Substitutions in a nanobody against a DUF4258 domain-containing protein

The target is a DUF4258 domain-containing protein from Nitrososphaerota.

Target sequence: MSSPKRYSIRLTRHARLRSQQRDISEKQIESIINSPIETVYDPREDNYKSYGLAIHPYTKNQAYLLIVHSKFNTAVWIISVMWTTKGILKRYGFSTI

Starting nanobody, numbered sequentially along the chain: DVQLVESGGGVVQPGGSLRLSCVASGYTFDDFIFGWYRQAPGKEREKVAHIYDEDITDYADSAKGRFTISRDESKNTVYLQMNSLRPEDTAAYYCRALRLESFKSYWGQGTLVTVSS

Every structure and effect on binding described here is a computed prediction, and none has been measured.

1. Following Tyr52Asp in CDR2 and Phe103Tyr in CDR3, the nanobody is predicted to bind more tightly than the starting design. Asp52 stays against target Trp77 but lacks the tyrosine's hydrogen bond, while Tyr103 keeps target Val68 and Met82 and lets go of Ser80. Binder His50 and Leu98 now reach target Trp77 and Ile79, respectively, perhaps offsetting binder Lys47's lost links to target Asp46 and Lys71. Both substitutions enter the baseline.

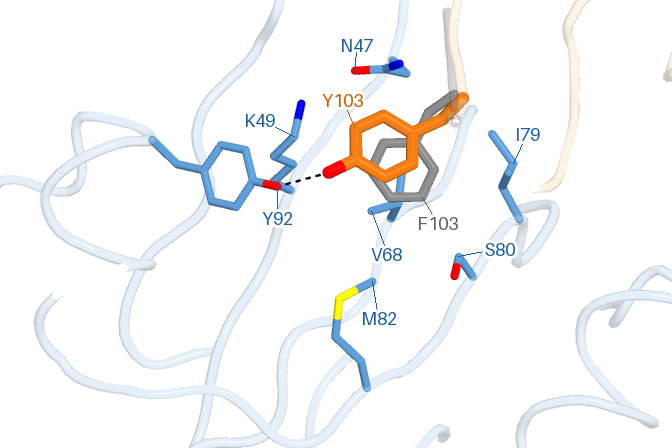
Phe103Tyr, with the old side chain in gray, the new one in orange and target residues, including Val68, Ser80 and Met82, in blue. Here and below, any dashes link polar atoms that lie close in one sampled model; only those that persist from model to model count as bonds in the text.

2. The predicted outcome of Tyr59Ile and Tyr103Phe is a gain in binding. Ile59 in CDR2 hydrogen-bonds to target Asn73 through its backbone, as the tyrosine does. The restored Phe103 recovers target Ser80 and adds a main-chain hydrogen bond to Asn47, and binder Ser105 gains one to the backbone of target Glu45. The new contacts lie in CDR3, but either substitution could be responsible. Both are carried forward.

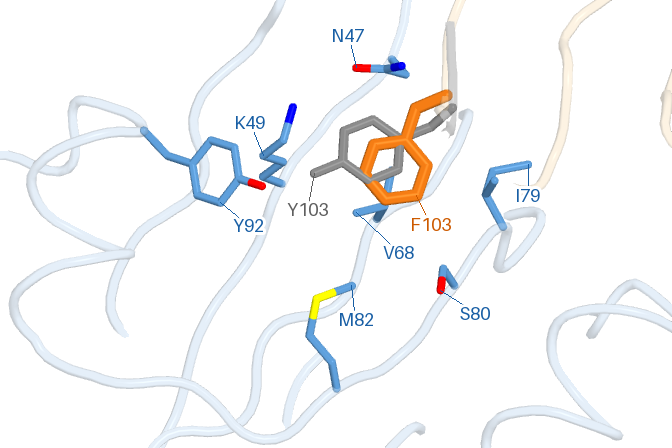
Tyr103Phe among target Asn47, Val68, Ser80 and Met82.

3. The Glu54Asp and Asp58Glu design looks, as modelled, like neither a better nor a worse binder than the baseline. In CDR2, the shorter Asp54 keeps the salt bridge to target Arg16 but leaves Arg13. The longer Glu58 reaches target Arg10 for a salt bridge while holding Phe72 and Asn73. Gain and loss may cancel, and the baseline stands.

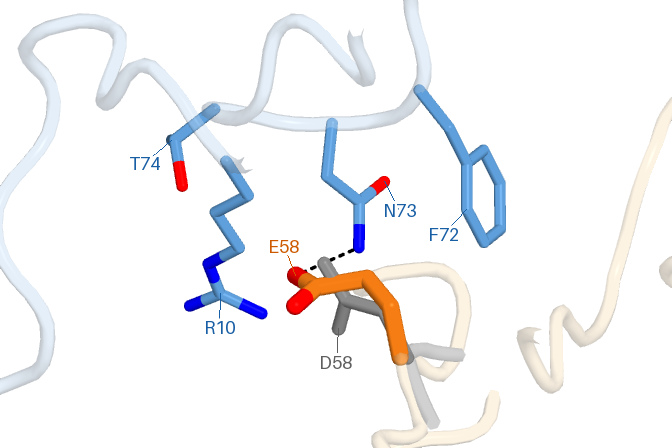
Asp58Glu beside target Arg10, Phe72 and Asn73.

4. With Asp52Phe and Leu100Glu, predicted binding is severely impaired, and neither is kept. The nanobody cannot be placed reliably, so only the old contacts offer clues. Asp52 lies against target Trp77, and Leu100 in CDR3 against target His14 and Ile79. A carboxylate may be costly beside that isoleucine, although the ring at 52 could also contribute.

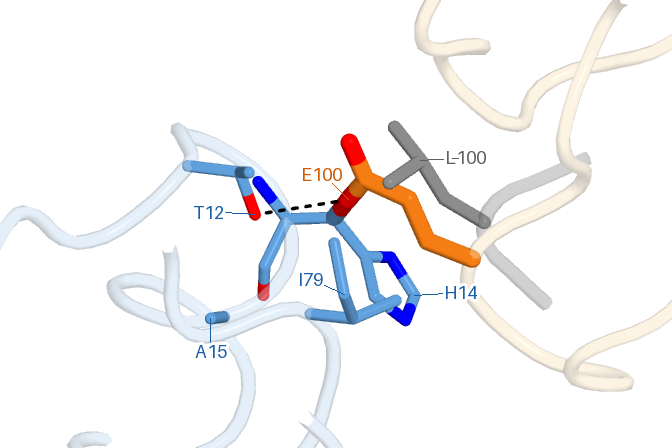
Leu100Glu near target Thr12, His14 and Ile79.

5. Asp52Leu together with Asp58Ser is computed to be strongly unfavorable, so the baseline stays. No dependable complex emerges. Both substitutions remove negative charge from the stretch of CDR2 facing target Trp77, Phe72 and Asn73. Serine may be too short to replace Asp58 there, but its effect cannot be separated from the leucine's.

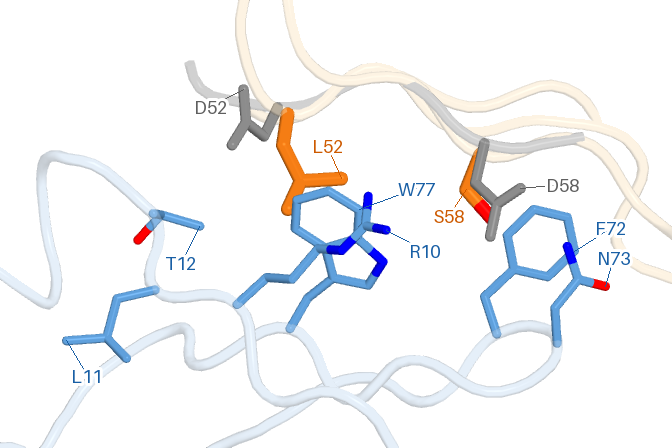
Asp52Leu and Asp58Ser laid onto the earlier design's pose, with target Phe72, Asn73 and Trp77.

6. The sequence containing Thr57Leu and Ser105Leu is expected to bind far more loosely and is dropped. Its binding mode is uncertain. In the baseline, Thr57 of CDR2 has no persistent target partner, whereas Ser105 of CDR3 hydrogen-bonds with target Glu45. Leucine lacks a hydroxyl and may crowd this polar spot, making 105 the likelier cause.

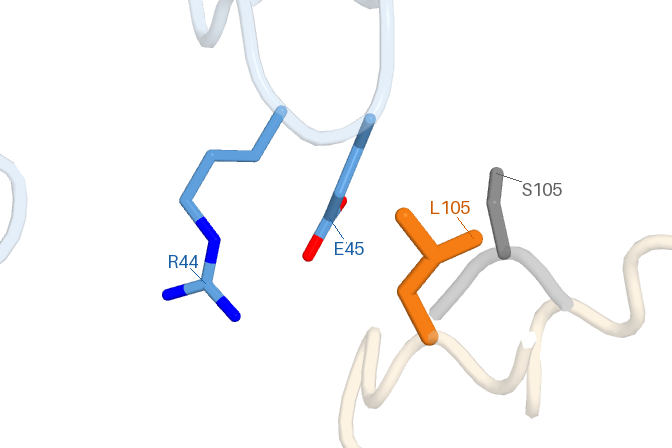
Ser105Leu next to target Arg44 and Glu45.

7. Following Ile59Met and Leu98Ser, the nanobody is predicted to bind much less tightly, and the baseline holds. Met59 preserves the backbone hydrogen bond to target Asn73, but Ser98 in CDR3 gives up the leucine's contact with target Ile79. Binder Leu100 also leaves Ile79, and binder Phe103 and Ser105 lose hydrogen bonds to target Asn47 and Glu45. This suggests that Leu98 helps seat the whole loop.

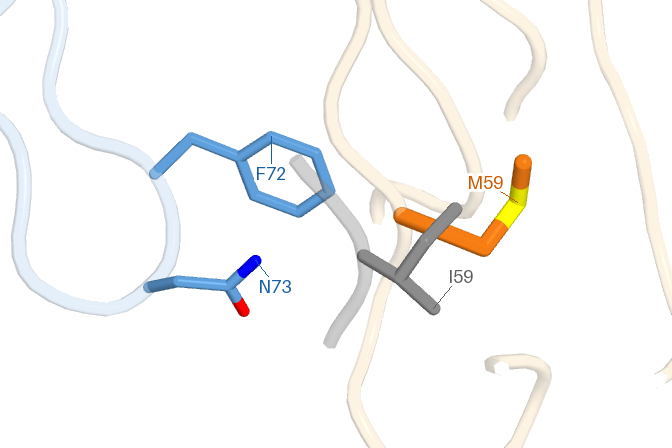
Ile59Met alongside target Phe72 and Asn73.

8. The computed outcome of Asp53Gly and Leu100Trp is a large loss of binding, with no trustworthy placement. Baseline Asp53 in CDR2 rests against target Thr12 and Arg13 and hydrogen-bonds to the backbone of Arg13 and His14, much as a carboxylate caps the start of a helix. Glycine cannot do that, and tryptophan may be too bulky for Leu100's place by target His14 and Ile79. Neither is retained.

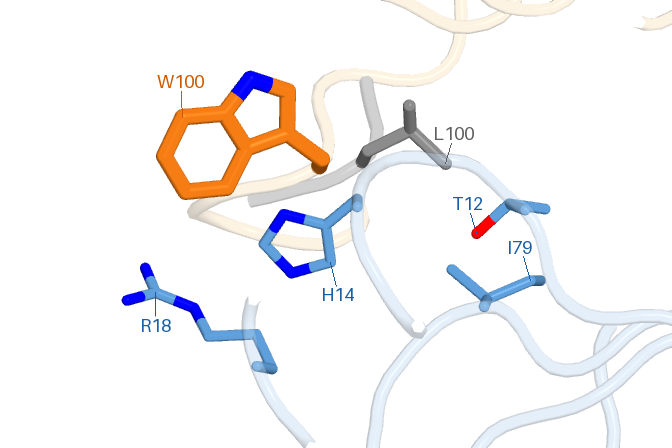
Leu100Trp with target His14, Arg18 and Ile79.

9. The Asp53Asn and Glu101Thr design looks like a far worse binder in the prediction and is set aside. Its orientation on the target is unresolved. Asparagine keeps the size of Asp53 but should cap the target helix less well, and threonine cannot make the salt bridge from Glu101 in CDR3 to target Arg18. Either lost charge could matter.

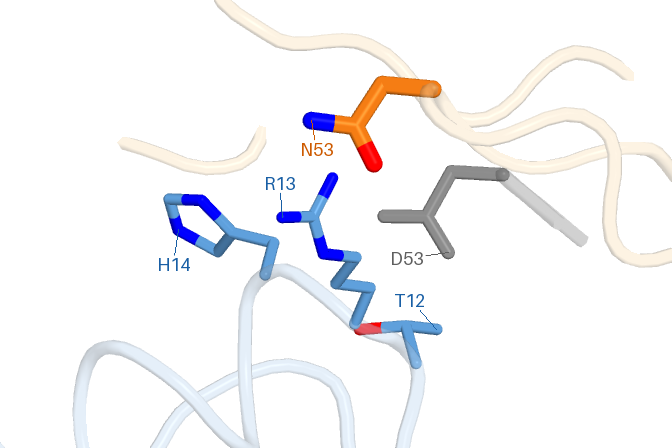
Asp53Asn at target Thr12, Arg13 and His14.

10. With Asp30Ser and Ser105Thr, predicted binding is essentially unchanged, and so is the baseline. Asp30 in CDR1 only grazes target Arg13, so little is lost when serine makes no lasting contact. Thr105 reproduces the serine's interactions with target Glu45, which suggests that a small hydroxyl-bearing residue suffices here.

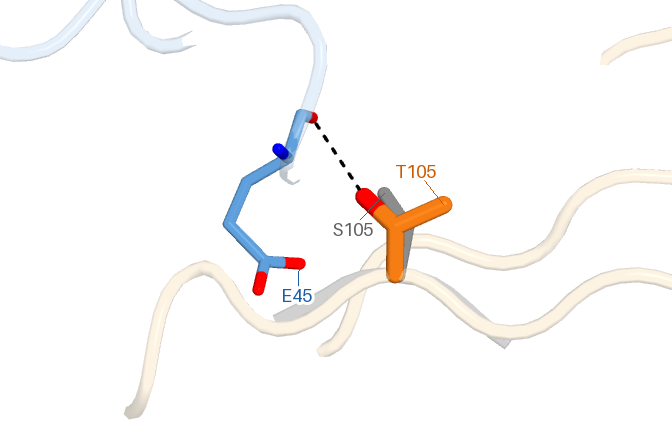
Ser105Thr beside target Glu45.

11. Asp58Gln with Lys104Arg has no real computed effect on binding. Gln58 stays against target Phe72 and trades the hydrogen bond to Asn73 for bonds to Trp77 and the Phe72 backbone. In CDR3, Arg104 forms a salt bridge with target Glu45, which the lysine merely brushes. New polar contacts may only repay the cost of shedding water, and the baseline is retained.

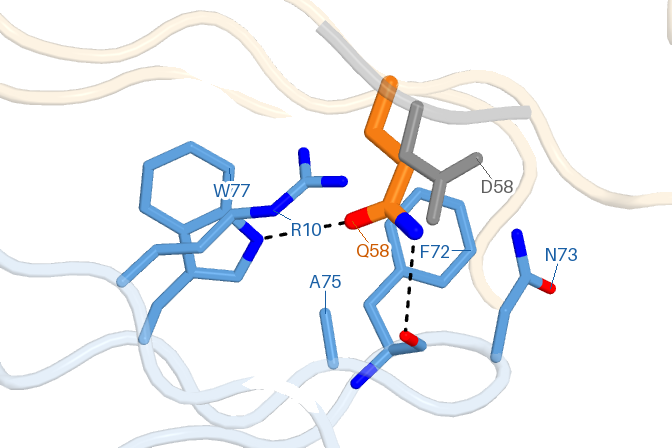
Asp58Gln among target Phe72, Asn73 and Trp77.

12. The sequence containing Asp53Ser and Glu54Leu is predicted to bind much more weakly and is not kept. There is no reliable complex to inspect. The substitutions remove both the carboxylate at the start of the target helix and Glu54's salt bridge to target Arg16. Every design replacing Asp53 so far fares badly, though always with a second substitution.

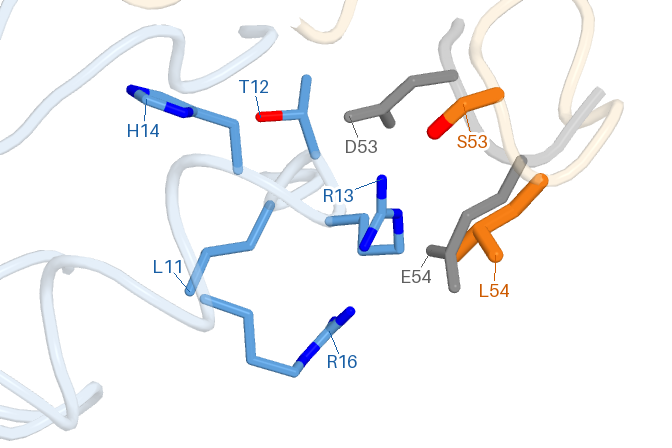
Asp53Ser and Glu54Leu near target Arg13, His14 and Arg16.

13. Following Ile33Lys and Ser105Tyr, the nanobody is expected to bind far less tightly, and it finds no convincing position on the target. Ile33 in CDR1 just skims target Thr12 and Ile79, so lysine would bring charge near a nonpolar surface. Tyrosine, like leucine earlier, may be too large for Ser105's place against target Glu45. The baseline remains.

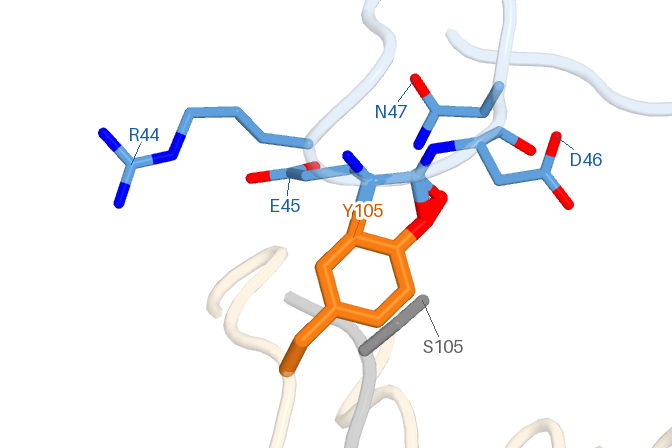
Ser105Tyr with target Arg44, Glu45, Asp46 and Asn47.

14. The modelled outcome of Ile59Tyr and Phe103Trp is a loss of binding, and neither is adopted. Tyr59 keeps the backbone link to target Asn73. Trp103 retains target Val68, Ser80 and Met82 and extends to Lys49 and Tyr92, but loses the main-chain hydrogen bond to Asn47. The larger ring may shift the loop, or the return to Tyr59 may undo an earlier gain.

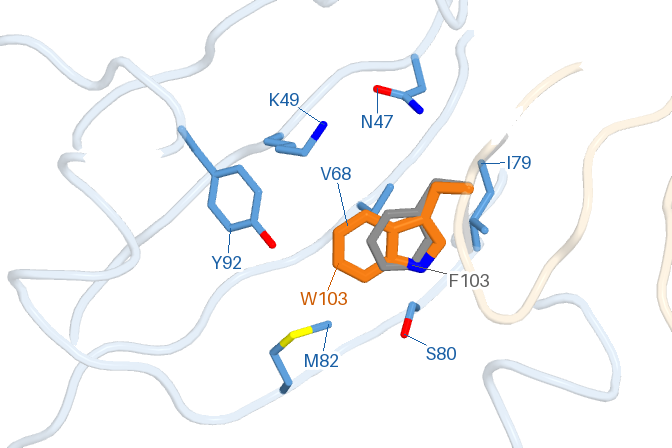
Phe103Trp among target Asn47, Lys49, Val68, Met82 and Tyr92.

15. The Asp52Asn and Phe103Ser design looks like a much poorer binder by prediction and is discarded. Asn52 touches target Trp77 as the aspartate does, but Ser103 makes only glancing contacts where phenylalanine covers target Val68, Ser80 and Met82. Binder Ser105 also loses its bond to the target Glu45 backbone. Uncovering that largely nonpolar patch is the probable cost, and new contacts from binder Asp31 and Lys47 do not make up for it.

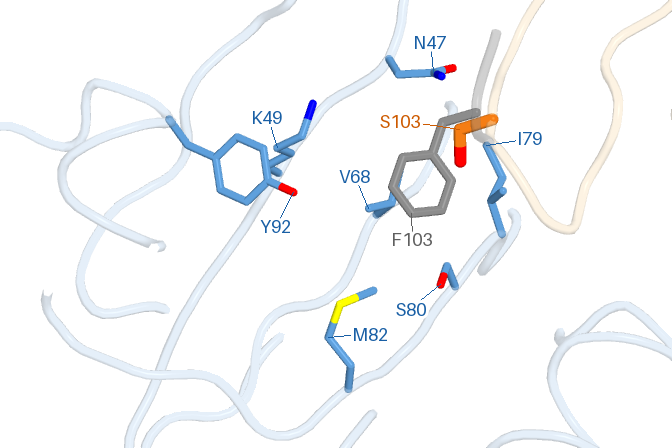
Phe103Ser facing target Val68, Ile79, Ser80 and Met82.

16. With Asp52Tyr and Ile59Asp, computed binding is badly impaired, and the baseline is unchanged. No credible arrangement of the complex is found. Tyr52 fits against target Trp77 in the starting design, which casts suspicion on the charge at 59. Yet Ile59 binds target Asn73 only through its backbone, so the contacts do not explain the loss.

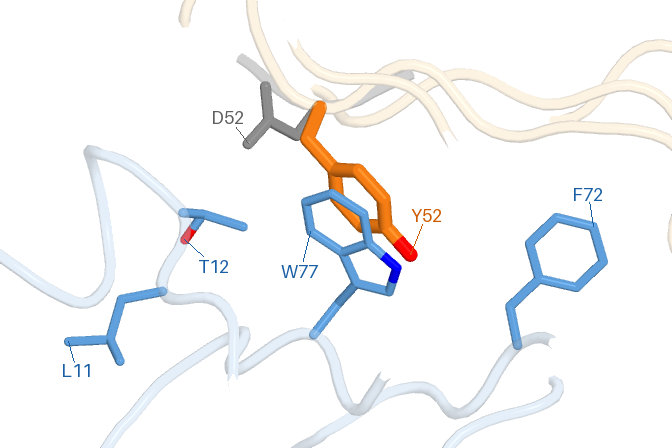
Asp52Tyr laid onto the earlier design's pose, near target Thr12, Phe72 and Trp77.

17. Ile56Glu with Ile59Val is predicted to be unfavorable, and neither goes forward. Glu56 in CDR2 keeps the isoleucine's contact with target Trp77 and adds a salt bridge to Arg10, while Val59 maintains the backbone bond to target Asn73. Binder Ser105, however, loses its bond to the target Glu45 backbone. A carboxylate may be costly at 56, but the local contacts give no clear reason.

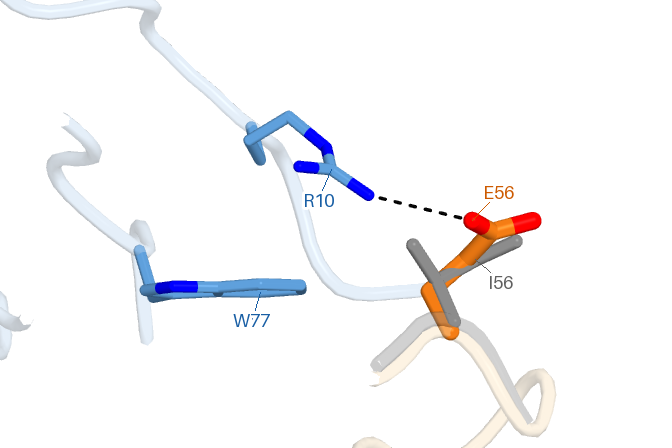
Ile56Glu beside target Arg10 and Trp77.

18. The sequence containing Asp52Tyr and Asp58Glu is predicted to bind more tightly and becomes the baseline. Tyr52 regains its hydrogen bond to target Trp77. Glu58 leaves target Asn73, keeps Phe72, pairs with Arg10, and both touches and hydrogen-bonds to Trp77. Binder Lys47 recovers target Asp46 and Lys71, while binder Tyr37, His50 and Ala60 lose contacts. Neither substitution improves its earlier pairing, so they may cooperate around Trp77, or their earlier partners may have masked a benefit.

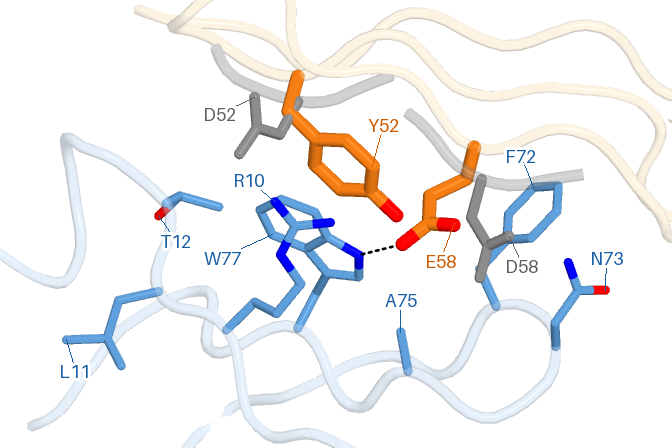
Asp58Glu and Asp52Tyr around target Arg10, Phe72 and Trp77.

19. Following Glu54Asp and Ile56Thr, the nanobody is expected to bind more tightly, and both are kept. Asp54 stays against target Arg13 but gives up the salt bridge to Arg16, and Thr56 preserves the contact with target Trp77. Binder Asp53 gains a backbone hydrogen bond to target Arg13. The smaller side chains may let CDR2 settle against the helix, although neither can be credited alone.

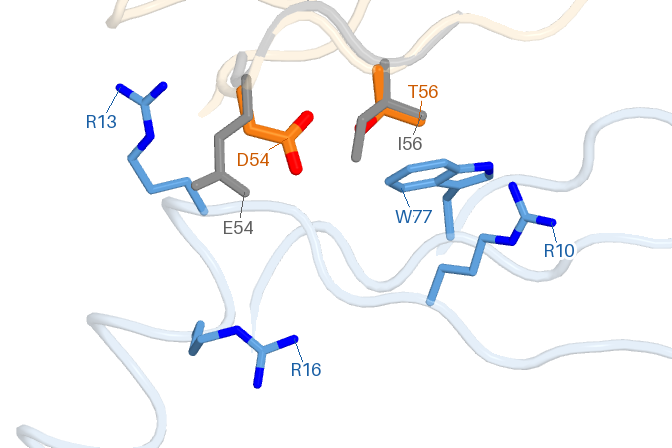
Glu54Asp and Ile56Thr with target Arg10, Arg13, Arg16 and Trp77.

Design 19 is the best overall, with a confidently modelled interface and far better predicted binding than the start. Its net substitutions are Glu54Asp, Ile56Thr, Asp58Glu and Tyr59Ile, all in CDR2.

Final sequence: DVQLVESGGGVVQPGGSLRLSCVASGYTFDDFIFGWYRQAPGKEREKVAHIYDDDTTEIADSAKGRFTISRDESKNTVYLQMNSLRPEDTAAYYCRALRLESFKSYWGQGTLVTVSS

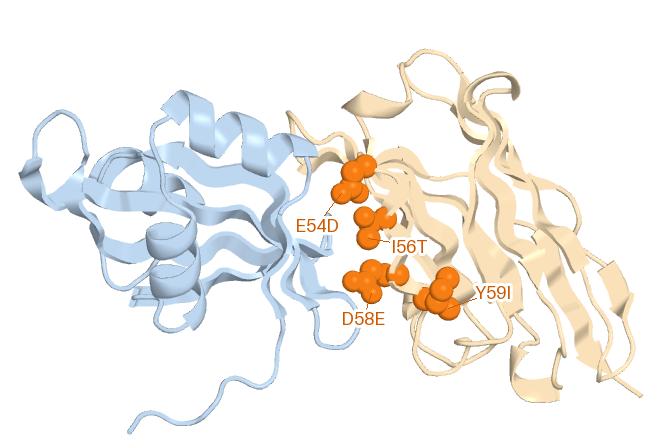
The whole final complex, with the target in pale blue, the binder in pale orange and the side chains that differ from the start as orange spheres.

The predictions favor a CDR2 that surrounds target Trp77 and Phe72 and meets the start of the nearby helix. That means Tyr52 hydrogen-bonding to the tryptophan, a compact neutral residue such as threonine at 56, and Glu58, which is long enough to reach target Arg10. They favor aspartate at 53 against the backbone of target Arg13 and His14, with another acidic residue at 54. Position 59 binds through its backbone, and isoleucine is the best-supported choice there. From the framework, Lys47 pairs with target Asp46.

In CDR3, they favor leucines at 98 and 100 near target Ile79, Glu101 opposite target Arg18, phenylalanine at 103 on the patch around target Val68, and serine or threonine at 105 beside target Glu45.

They disfavor replacing Asp53, putting serine at 98 or 103, adding bulk at 100 or 105, and placing acids at 56, 59 or 100. Because every design carries paired substitutions, these preferences are inferences, and an added salt bridge or a broader contact does not by itself ensure better predicted binding.